# Tuning a minibinder against an ANTAR domain protein

The target comes from an ANTAR domain-containing protein of the Nocardiaceae: MTSRGPASRTDLDIATGVLVGVRGGSVAQAVEDLLATARDNRVSLFELSRTVITIAEGRDGGEPETRRVALARWGTALATEEELIGS

The starting design is a 71-residue minibinder: NEEEEEELSEEEEKRVDDNVKLVVEAIRKKQAGKLSSSEAAIVIAALYTLRRRRPKIFKRVVKKVIEELNQ

Folding the sequences together gives this model.
Amino acid sequence: MTSRGPASRTDLDIATGVLVGVRGGSVAQAVEDLLATARDNRVSLFELSRTVITIAEGRDGGEPETRRVALARWGTALATEEELIGS
Amino acid sequence: NEEEEEELSEEEEKRVDDNVKLVVEAIRKKQAGKLSSSEAAIVIAALYTLRRRRPKIFKRVVKKVIEELNQ
Repeated sequence: MTSRGPASRTDLDIATGVLVGVRGGSVAQAVEDLLATARDNRVSLFELSRTVITIAEGRDGGEPETRRVALARWGTALATEEELIGS
Repeated sequence: NEEEEEELSEEEEKRVDDNVKLVVEAIRKKQAGKLSSSEAAIVIAALYTLRRRRPKIFKRVVKKVIEELNQ
């Protein structure tokens, strides 16, 4: 175990991949979006990243304010194909 | 007009192309011993999310990656 703690760099990496997967674009663009969103909404970057992962998994959880921020920013992008087409 | 599962919008095709590039580049880096754990995590998360959230796009991405690797 080289790294551990609550939300961490691994959460940022995974959330970055989530955003690239759902909407395309570059890794750099996804990282910048996460950074700017955390800064603009005054939430922890790593907690925001963990929350994006939780939403992408279809799970409840995460700090309520952070989850609200993530849904407001990426809720549409994280919707399933079924939800986008006709649900 | 409704299209078969093979038809993708221009936006969807761009998402396919972006993710194919991401995966193929990661494989090339892996083969060269240059893929970092951060890069690996990003690619894995992208593929997992595609499979779950965008199954039509995921299917096309996987098909194209396989075709690229078999060339």

The site centers on a target helix carrying Asp13, Ile14, Gly17, Val18, Gly21 and Val22, and extends to Ala56, Glu57 and the stretch around Leu78. The binder lays its second helix across this surface, with its first helix alongside.

Each step mutates the template, meaning the best design so far. All structures and binding effects here are computed, and however believable, none has been measured.

## Arginine 15 to glutamate

In the binder's first helix, Arg15 hydrogen-bonds to the target's Val22 backbone and leans on Arg23. What does reversing its charge do?

The predicted effect is negative. No reliable bound arrangement emerges, so contacts cannot explain the loss.

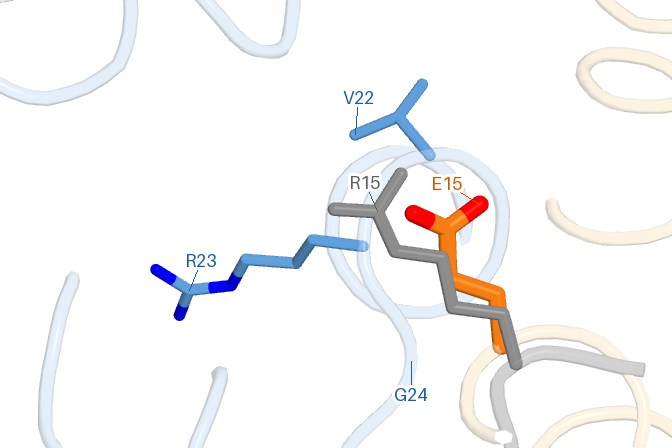
Arginine 15 to glutamate near target Val22 and Arg23, with the old side chain gray, the new one orange and target residues blue. Throughout, dashed lines are the polar contacts of just the one model drawn; the discussion ignores those that don't recur across predictions.

## Aspartate 18 to glutamate

Asp18, also in the binder's first helix, hydrogen-bonds to the backbone of target Gly25. Does an extra carbon matter?

Predicted affinity is essentially unchanged, and the template stays. Glutamate makes the same bond, while contacts elsewhere are both gained and lost.

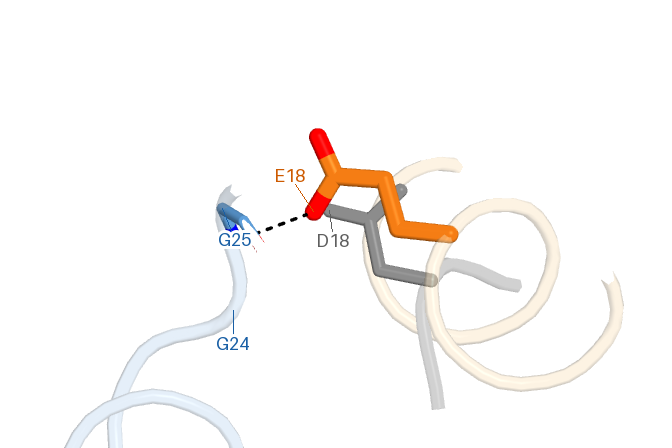
Aspartate 18 to glutamate beside target Gly24 and Gly25.

## Threonine 49 to valine

Thr49, in the binder's second helix, rests against target Val18. What happens when its hydroxyl becomes a methyl group?

This mutation is expected to enhance affinity greatly, and it enters the template. Val49 touches the target's Val18, Gly21 and Val22. Glycine leaves a hollow between the two valines, which probably suits a wholly nonpolar side chain.

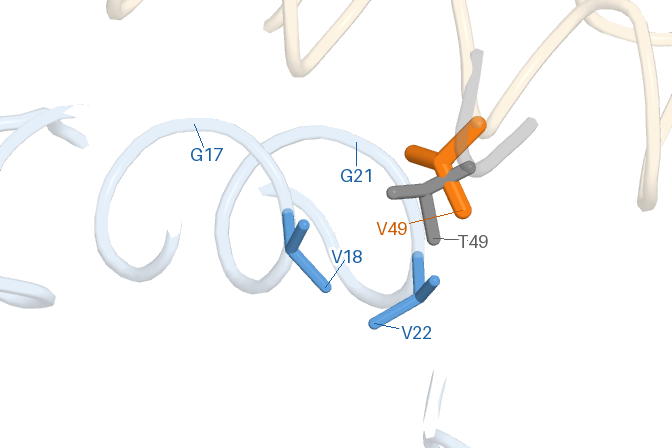
Threonine 49 to valine among target Val18, Gly21 and Val22.

## Aspartate 18 to phenylalanine

Can an aromatic ring replace the hydrogen bond from binder Asp18 to target Gly25?

The predicted effect is negative, so aspartate remains. The ring meets target Val20, Gly25 and Ser26, but the bond disappears, as does one from binder Asn19 to target Val20. The added packing apparently fails to repay them.

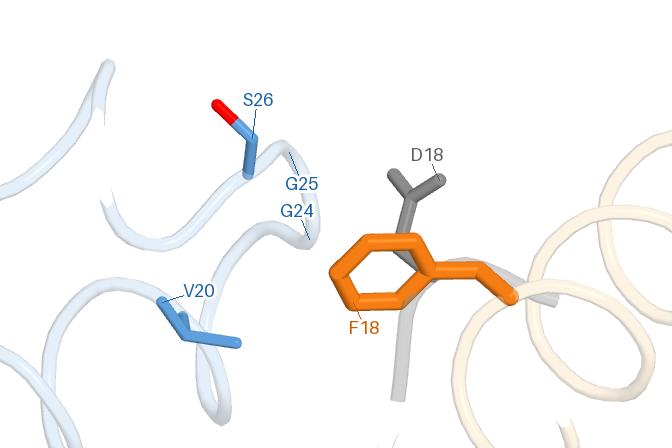
Aspartate 18 to phenylalanine near target Val20, Gly25 and Ser26.

## Arginine 15 to proline, isoleucine 42 to methionine, tyrosine 48 to alanine

Binder Arg15 contacts target Val22 and Arg23. On the second helix, Ile42 covers target Asp13, Thr16 and Val27, and Tyr48 touches target Met1. How does replacing all three fare?

It is expected to reduce affinity sharply and is dropped. Met42 keeps the same partners, but Pro15 loses Val22 and Ala48 has no lasting contact. Proline may also distort its helix, though no single mutation can be blamed.

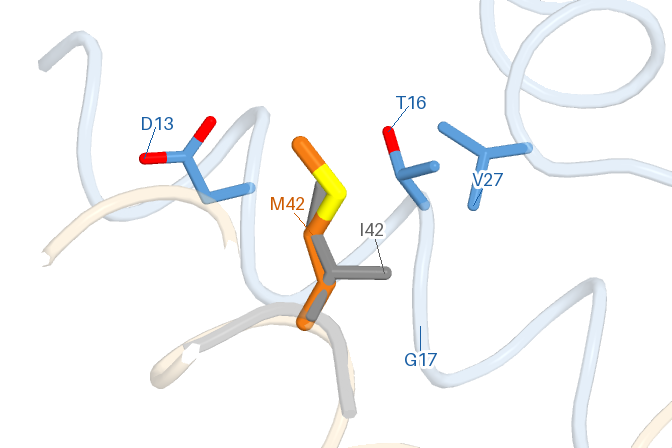
Isoleucine 42 to methionine against target Asp13, Thr16 and Val27.

## Alanine 46 to methionine, valine 49 to serine

Binder Ala46 sits over target Gly17, and Val49 occupies the hollow at target Gly21. What if one grows while the other turns small and polar?

The pair has a negative predicted effect and is set aside. Met46 adds target Val20, while Ser49 bonds to the target's Val18 backbone but lets go of Val22. Binder Asp18 and Asn19 also lose their hydrogen bonds. Either a poorly filled hollow or crowding by methionine could be responsible.

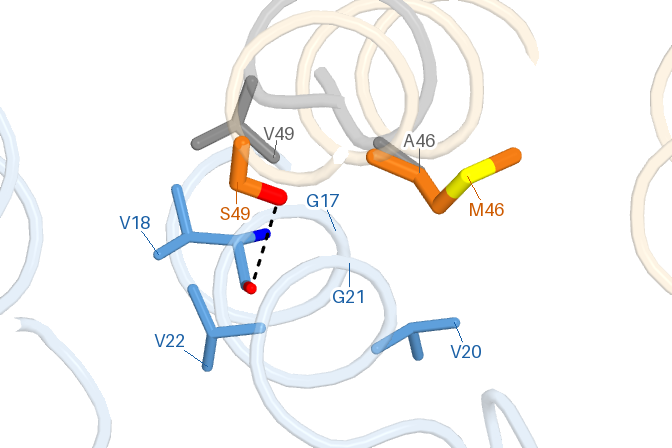
Valine 49 to serine and alanine 46 to methionine along target Gly17, Val18, Val20 and Gly21.

## Arginine 15 to glutamine, serine 38 to arginine, alanine 41 to glutamine

Binder Arg15 bonds to target Val22. On the second helix, Ser38 hydrogen-bonds to target Asp13, which Ala41 only grazes. What does this polar reshuffle bring?

The predicted effect is neutral, leaving the template as it is. Gln15 bonds to the target backbone at Gly21 and Val22, and Gln41 stays marginal. Arg38 forms a salt bridge with target Asp13 but approaches target Arg9, so attraction and repulsion may cancel.

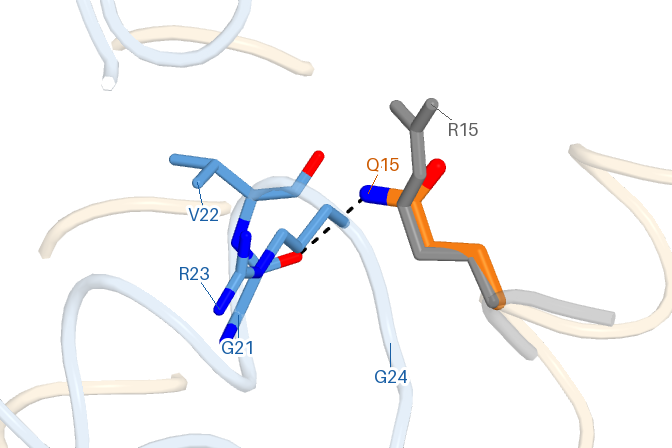
Arginine 15 to glutamine beside target Gly21, Val22 and Arg23.

## Alanine 45 to valine

Ala45, midway along the binder's second helix, lies against target Ile14 and Gly17. How is a little more bulk received?

Expected affinity holds level, and alanine stays. Valine also reaches target Val18, but the binder shifts and its Asp18 and Asn19 lose their hydrogen bonds, perhaps offsetting the gain.

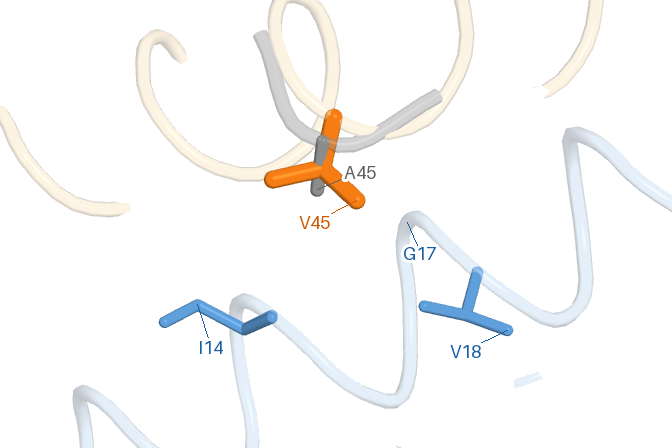
Alanine 45 to valine facing target Ile14, Gly17 and Val18.

## Arginine 53 to lysine

Arg53 ends the binder's second helix, touching target Ala56 and bonding to its backbone. Does a different positive side chain change anything?

The predicted effect is positive, and lysine joins the template. It keeps those contacts, adds a bond to the target's Leu78 backbone, and lies against Leu78 and Thr80. Its compact tip may fit better among these backbone oxygens.

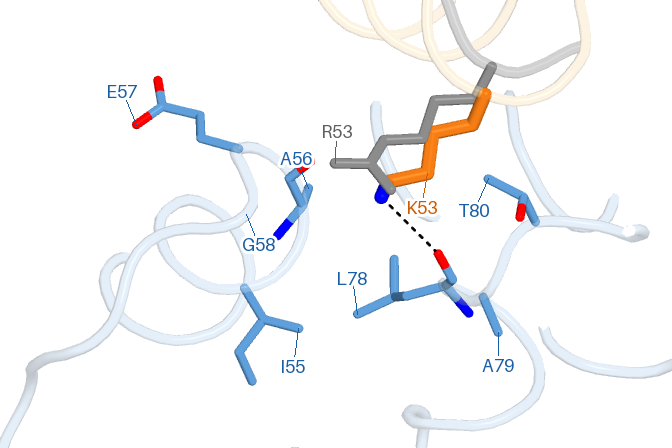
Arginine 53 to lysine near target Ala56, Leu78 and Thr80.

## Leucine 22 to phenylalanine, alanine 45 to glutamate, arginine 54 to lysine

The binder's first-helix Leu22 brushes target Val20 and Val27, and its Ala45 faces target Ile14 and Gly17. Its loop residue Arg54 bonds to the target backbone at Ala77 and Ala79. What follows from changing them together?

Affinity is expected to fall steeply, and none is kept. The binder cannot be placed with confidence, which leaves the cause open.

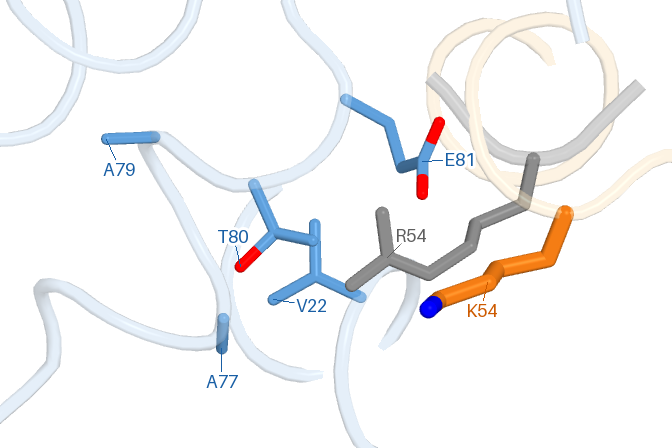
Arginine 54 to lysine near target Ala77 and Ala79.

## Valine 49 to isoleucine, arginine 54 to leucine

Binder Val49 contacts target Val18, Gly21 and Val22, while Arg54 bonds to target Ala77 and Ala79. How does more hydrocarbon at both positions fare?

The pair is expected to enhance affinity and is carried forward. Ile49 extends to target Ala56, and Leu54 trades the backbone bonds for contact with target Val22. Together they probably bury more of this nonpolar patch.

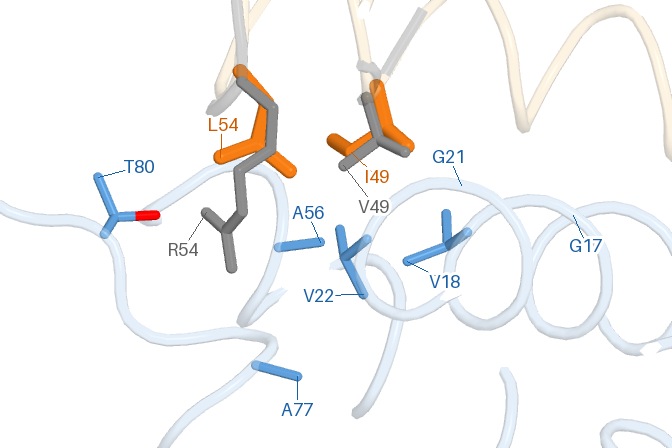
Valine 49 to isoleucine and arginine 54 to leucine around target Val18, Val22 and Ala56.

## Isoleucine 27 to threonine, isoleucine 49 to valine, leucine 54 to arginine

Binder Ile49 and Leu54 share target Val22, whereas first-helix Ile27 has no regular target partner. What if the first two revert and the third becomes polar?

The predicted effect is strongly negative, so the template stands. Val49 loses target Ala56, and Arg54 regains its backbone bonds but leaves target Val22. Thr27 still makes no persistent contact, though it might weaken the binder's own fold.

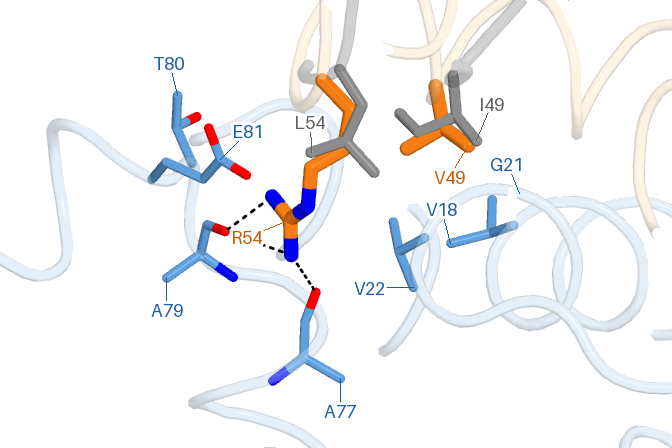
Isoleucine 49 to valine and leucine 54 to arginine near target Val22, Ala77 and Ala79.

## Arginine 15 to isoleucine, alanine 41 to isoleucine, lysine 64 to arginine

Binder Arg15 now touches only target Arg23, Ala41 skims target Asp13, and third-helix Lys64 has no stable target contact. What do these replacements do?

Their predicted effect is positive, and all three enter the template. Ile15 retains target Arg23, Ile41 settles against target Asp13 and Ile14, and Arg64 remains uninvolved. Added packing and the removal of a positive charge beside Arg23 are both plausible contributors, but neither is tested alone.

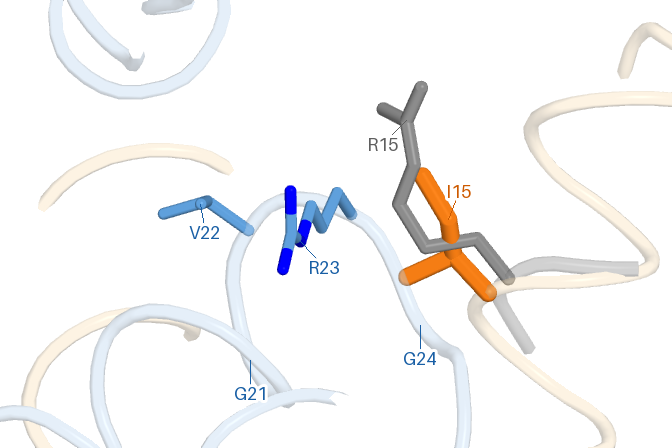
Arginine 15 to isoleucine beside target Val22 and Arg23.

## Alanine 45 to lysine

Binder Ala45 still rests on target Ile14 and Gly17. How does a long, positive side chain fare there?

Lysine is expected to reduce affinity and is not adopted. It touches target Ile14 and Val18 and forms a salt bridge with Glu57, but leaves Gly17. Binder Lys53 also loses a salt bridge with target Glu81. The new ion pair probably cannot make up for these losses.

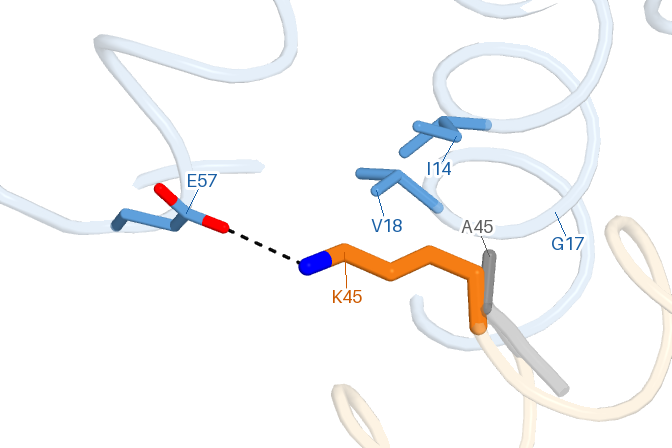
Alanine 45 to lysine among target Ile14, Gly17, Val18 and Glu57.

## Isoleucine 49 to lysine, leucine 54 to tyrosine

Binder Ile49 fills the hollow at target Gly21, and Leu54 now contacts target Val22, Thr80 and Glu82. What comes of giving both polar tips?

A large reduction in affinity is predicted, and the template is retained. Lys49 bonds to the target backbone at Ala56 and Leu78 but loses Gly21, while Tyr54 keeps only target Val22. Burying a charge among valines is a likely cost, although tyrosine may contribute.

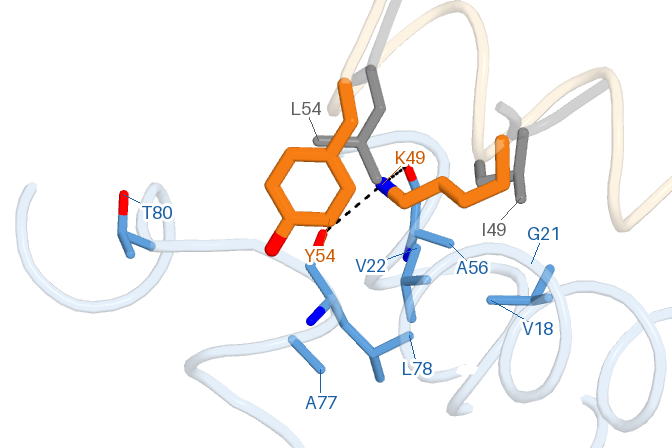
Isoleucine 49 to lysine and leucine 54 to tyrosine near target Val22, Ala56 and Leu78.

## Tyrosine 48 to lysine, lysine 53 to threonine

In this template, binder Tyr48 hydrogen-bonds to target Glu57. Binder Lys53 bonds to the target backbone at Ala56, Leu78 and Glu82 and pairs with Glu81. What happens when the positive charge moves from position 53 to 48?

The predicted effect is heavily negative, and both mutations are discarded. No dependable complex is modelled. Threonine may be too short to reach lysine's partners, but there are no contacts to confirm this.

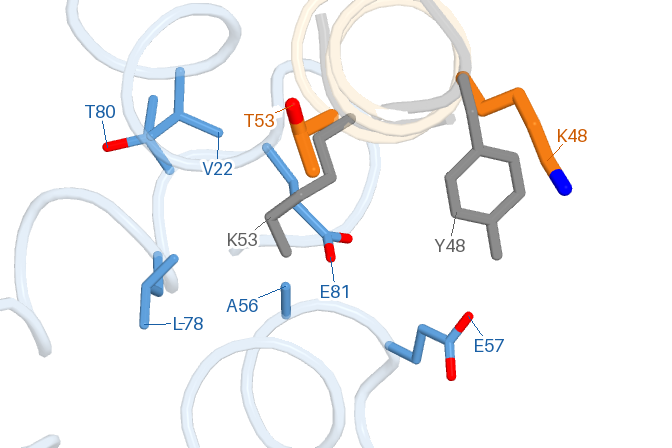
Lysine 53 to threonine and tyrosine 48 to lysine, overlaid on the template's pose near target Ala56, Glu57, Leu78 and Glu81.

## Alanine 45 to glutamate

What does glutamate do on its own in place of binder Ala45, over target Ile14 and Gly17?

It is expected to reduce affinity, so alanine is kept. Glu45 holds both contacts and adds target Val18, but binder Lys53 and Leu54 lose their links to target Glu82. As with lysine, a charge seems poorly suited to this nonpolar spot.

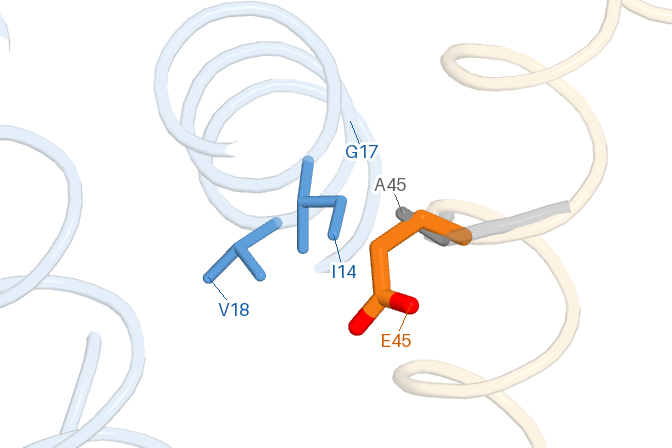
Alanine 45 to glutamate facing target Ile14, Gly17 and Val18.

## The resulting design

The best design overall is: NEEEEEELSEEEEKIVDDNVKLVVEAIRKKQAGKLSSSEAIIVIAALYILRRKLPKIFKRVVKRVIEELNQ

It differs from the start by Ile15, Ile41, Ile49, Lys53, Leu54 and Arg64. Its predicted binding is far better, and its interface is modelled with confidence.

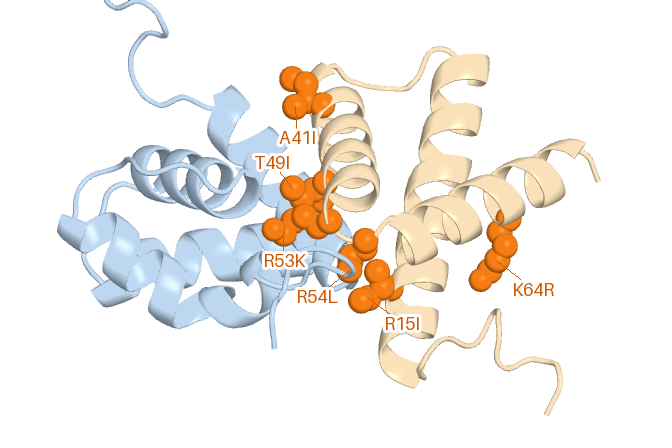
The final complex, with the target pale blue, the binder pale orange and side chains that differ from the start as orange spheres.

## What this target wants

The predictions favor a nonpolar helical face laid over the target's Gly17 and Gly21. The clearest preference is for a branched hydrocarbon at binder position 49, either valine or, together with leucine at 54, isoleucine. Isoleucines at binder positions 41 and 42 cover the region around target Asp13, and alanines at 45 and 46 sit close over target Gly17. Valine at 45 is tolerated without gain.

Around that core, the predictions favor hydrogen bonds to the target backbone, from lysine at binder position 53 and aspartate or glutamate at 18. Position 15 need not be arginine, as designs carrying glutamine or isoleucine show.

They disfavor glutamate at 15, phenylalanine at 18 and either charge at 45. On the weaker evidence of combined mutations, they also disfavor serine or lysine at 49, proline at 15, and threonine at 27 or 53. Here, a new salt bridge or hydrogen bond does not appear to repay the loss of close nonpolar packing.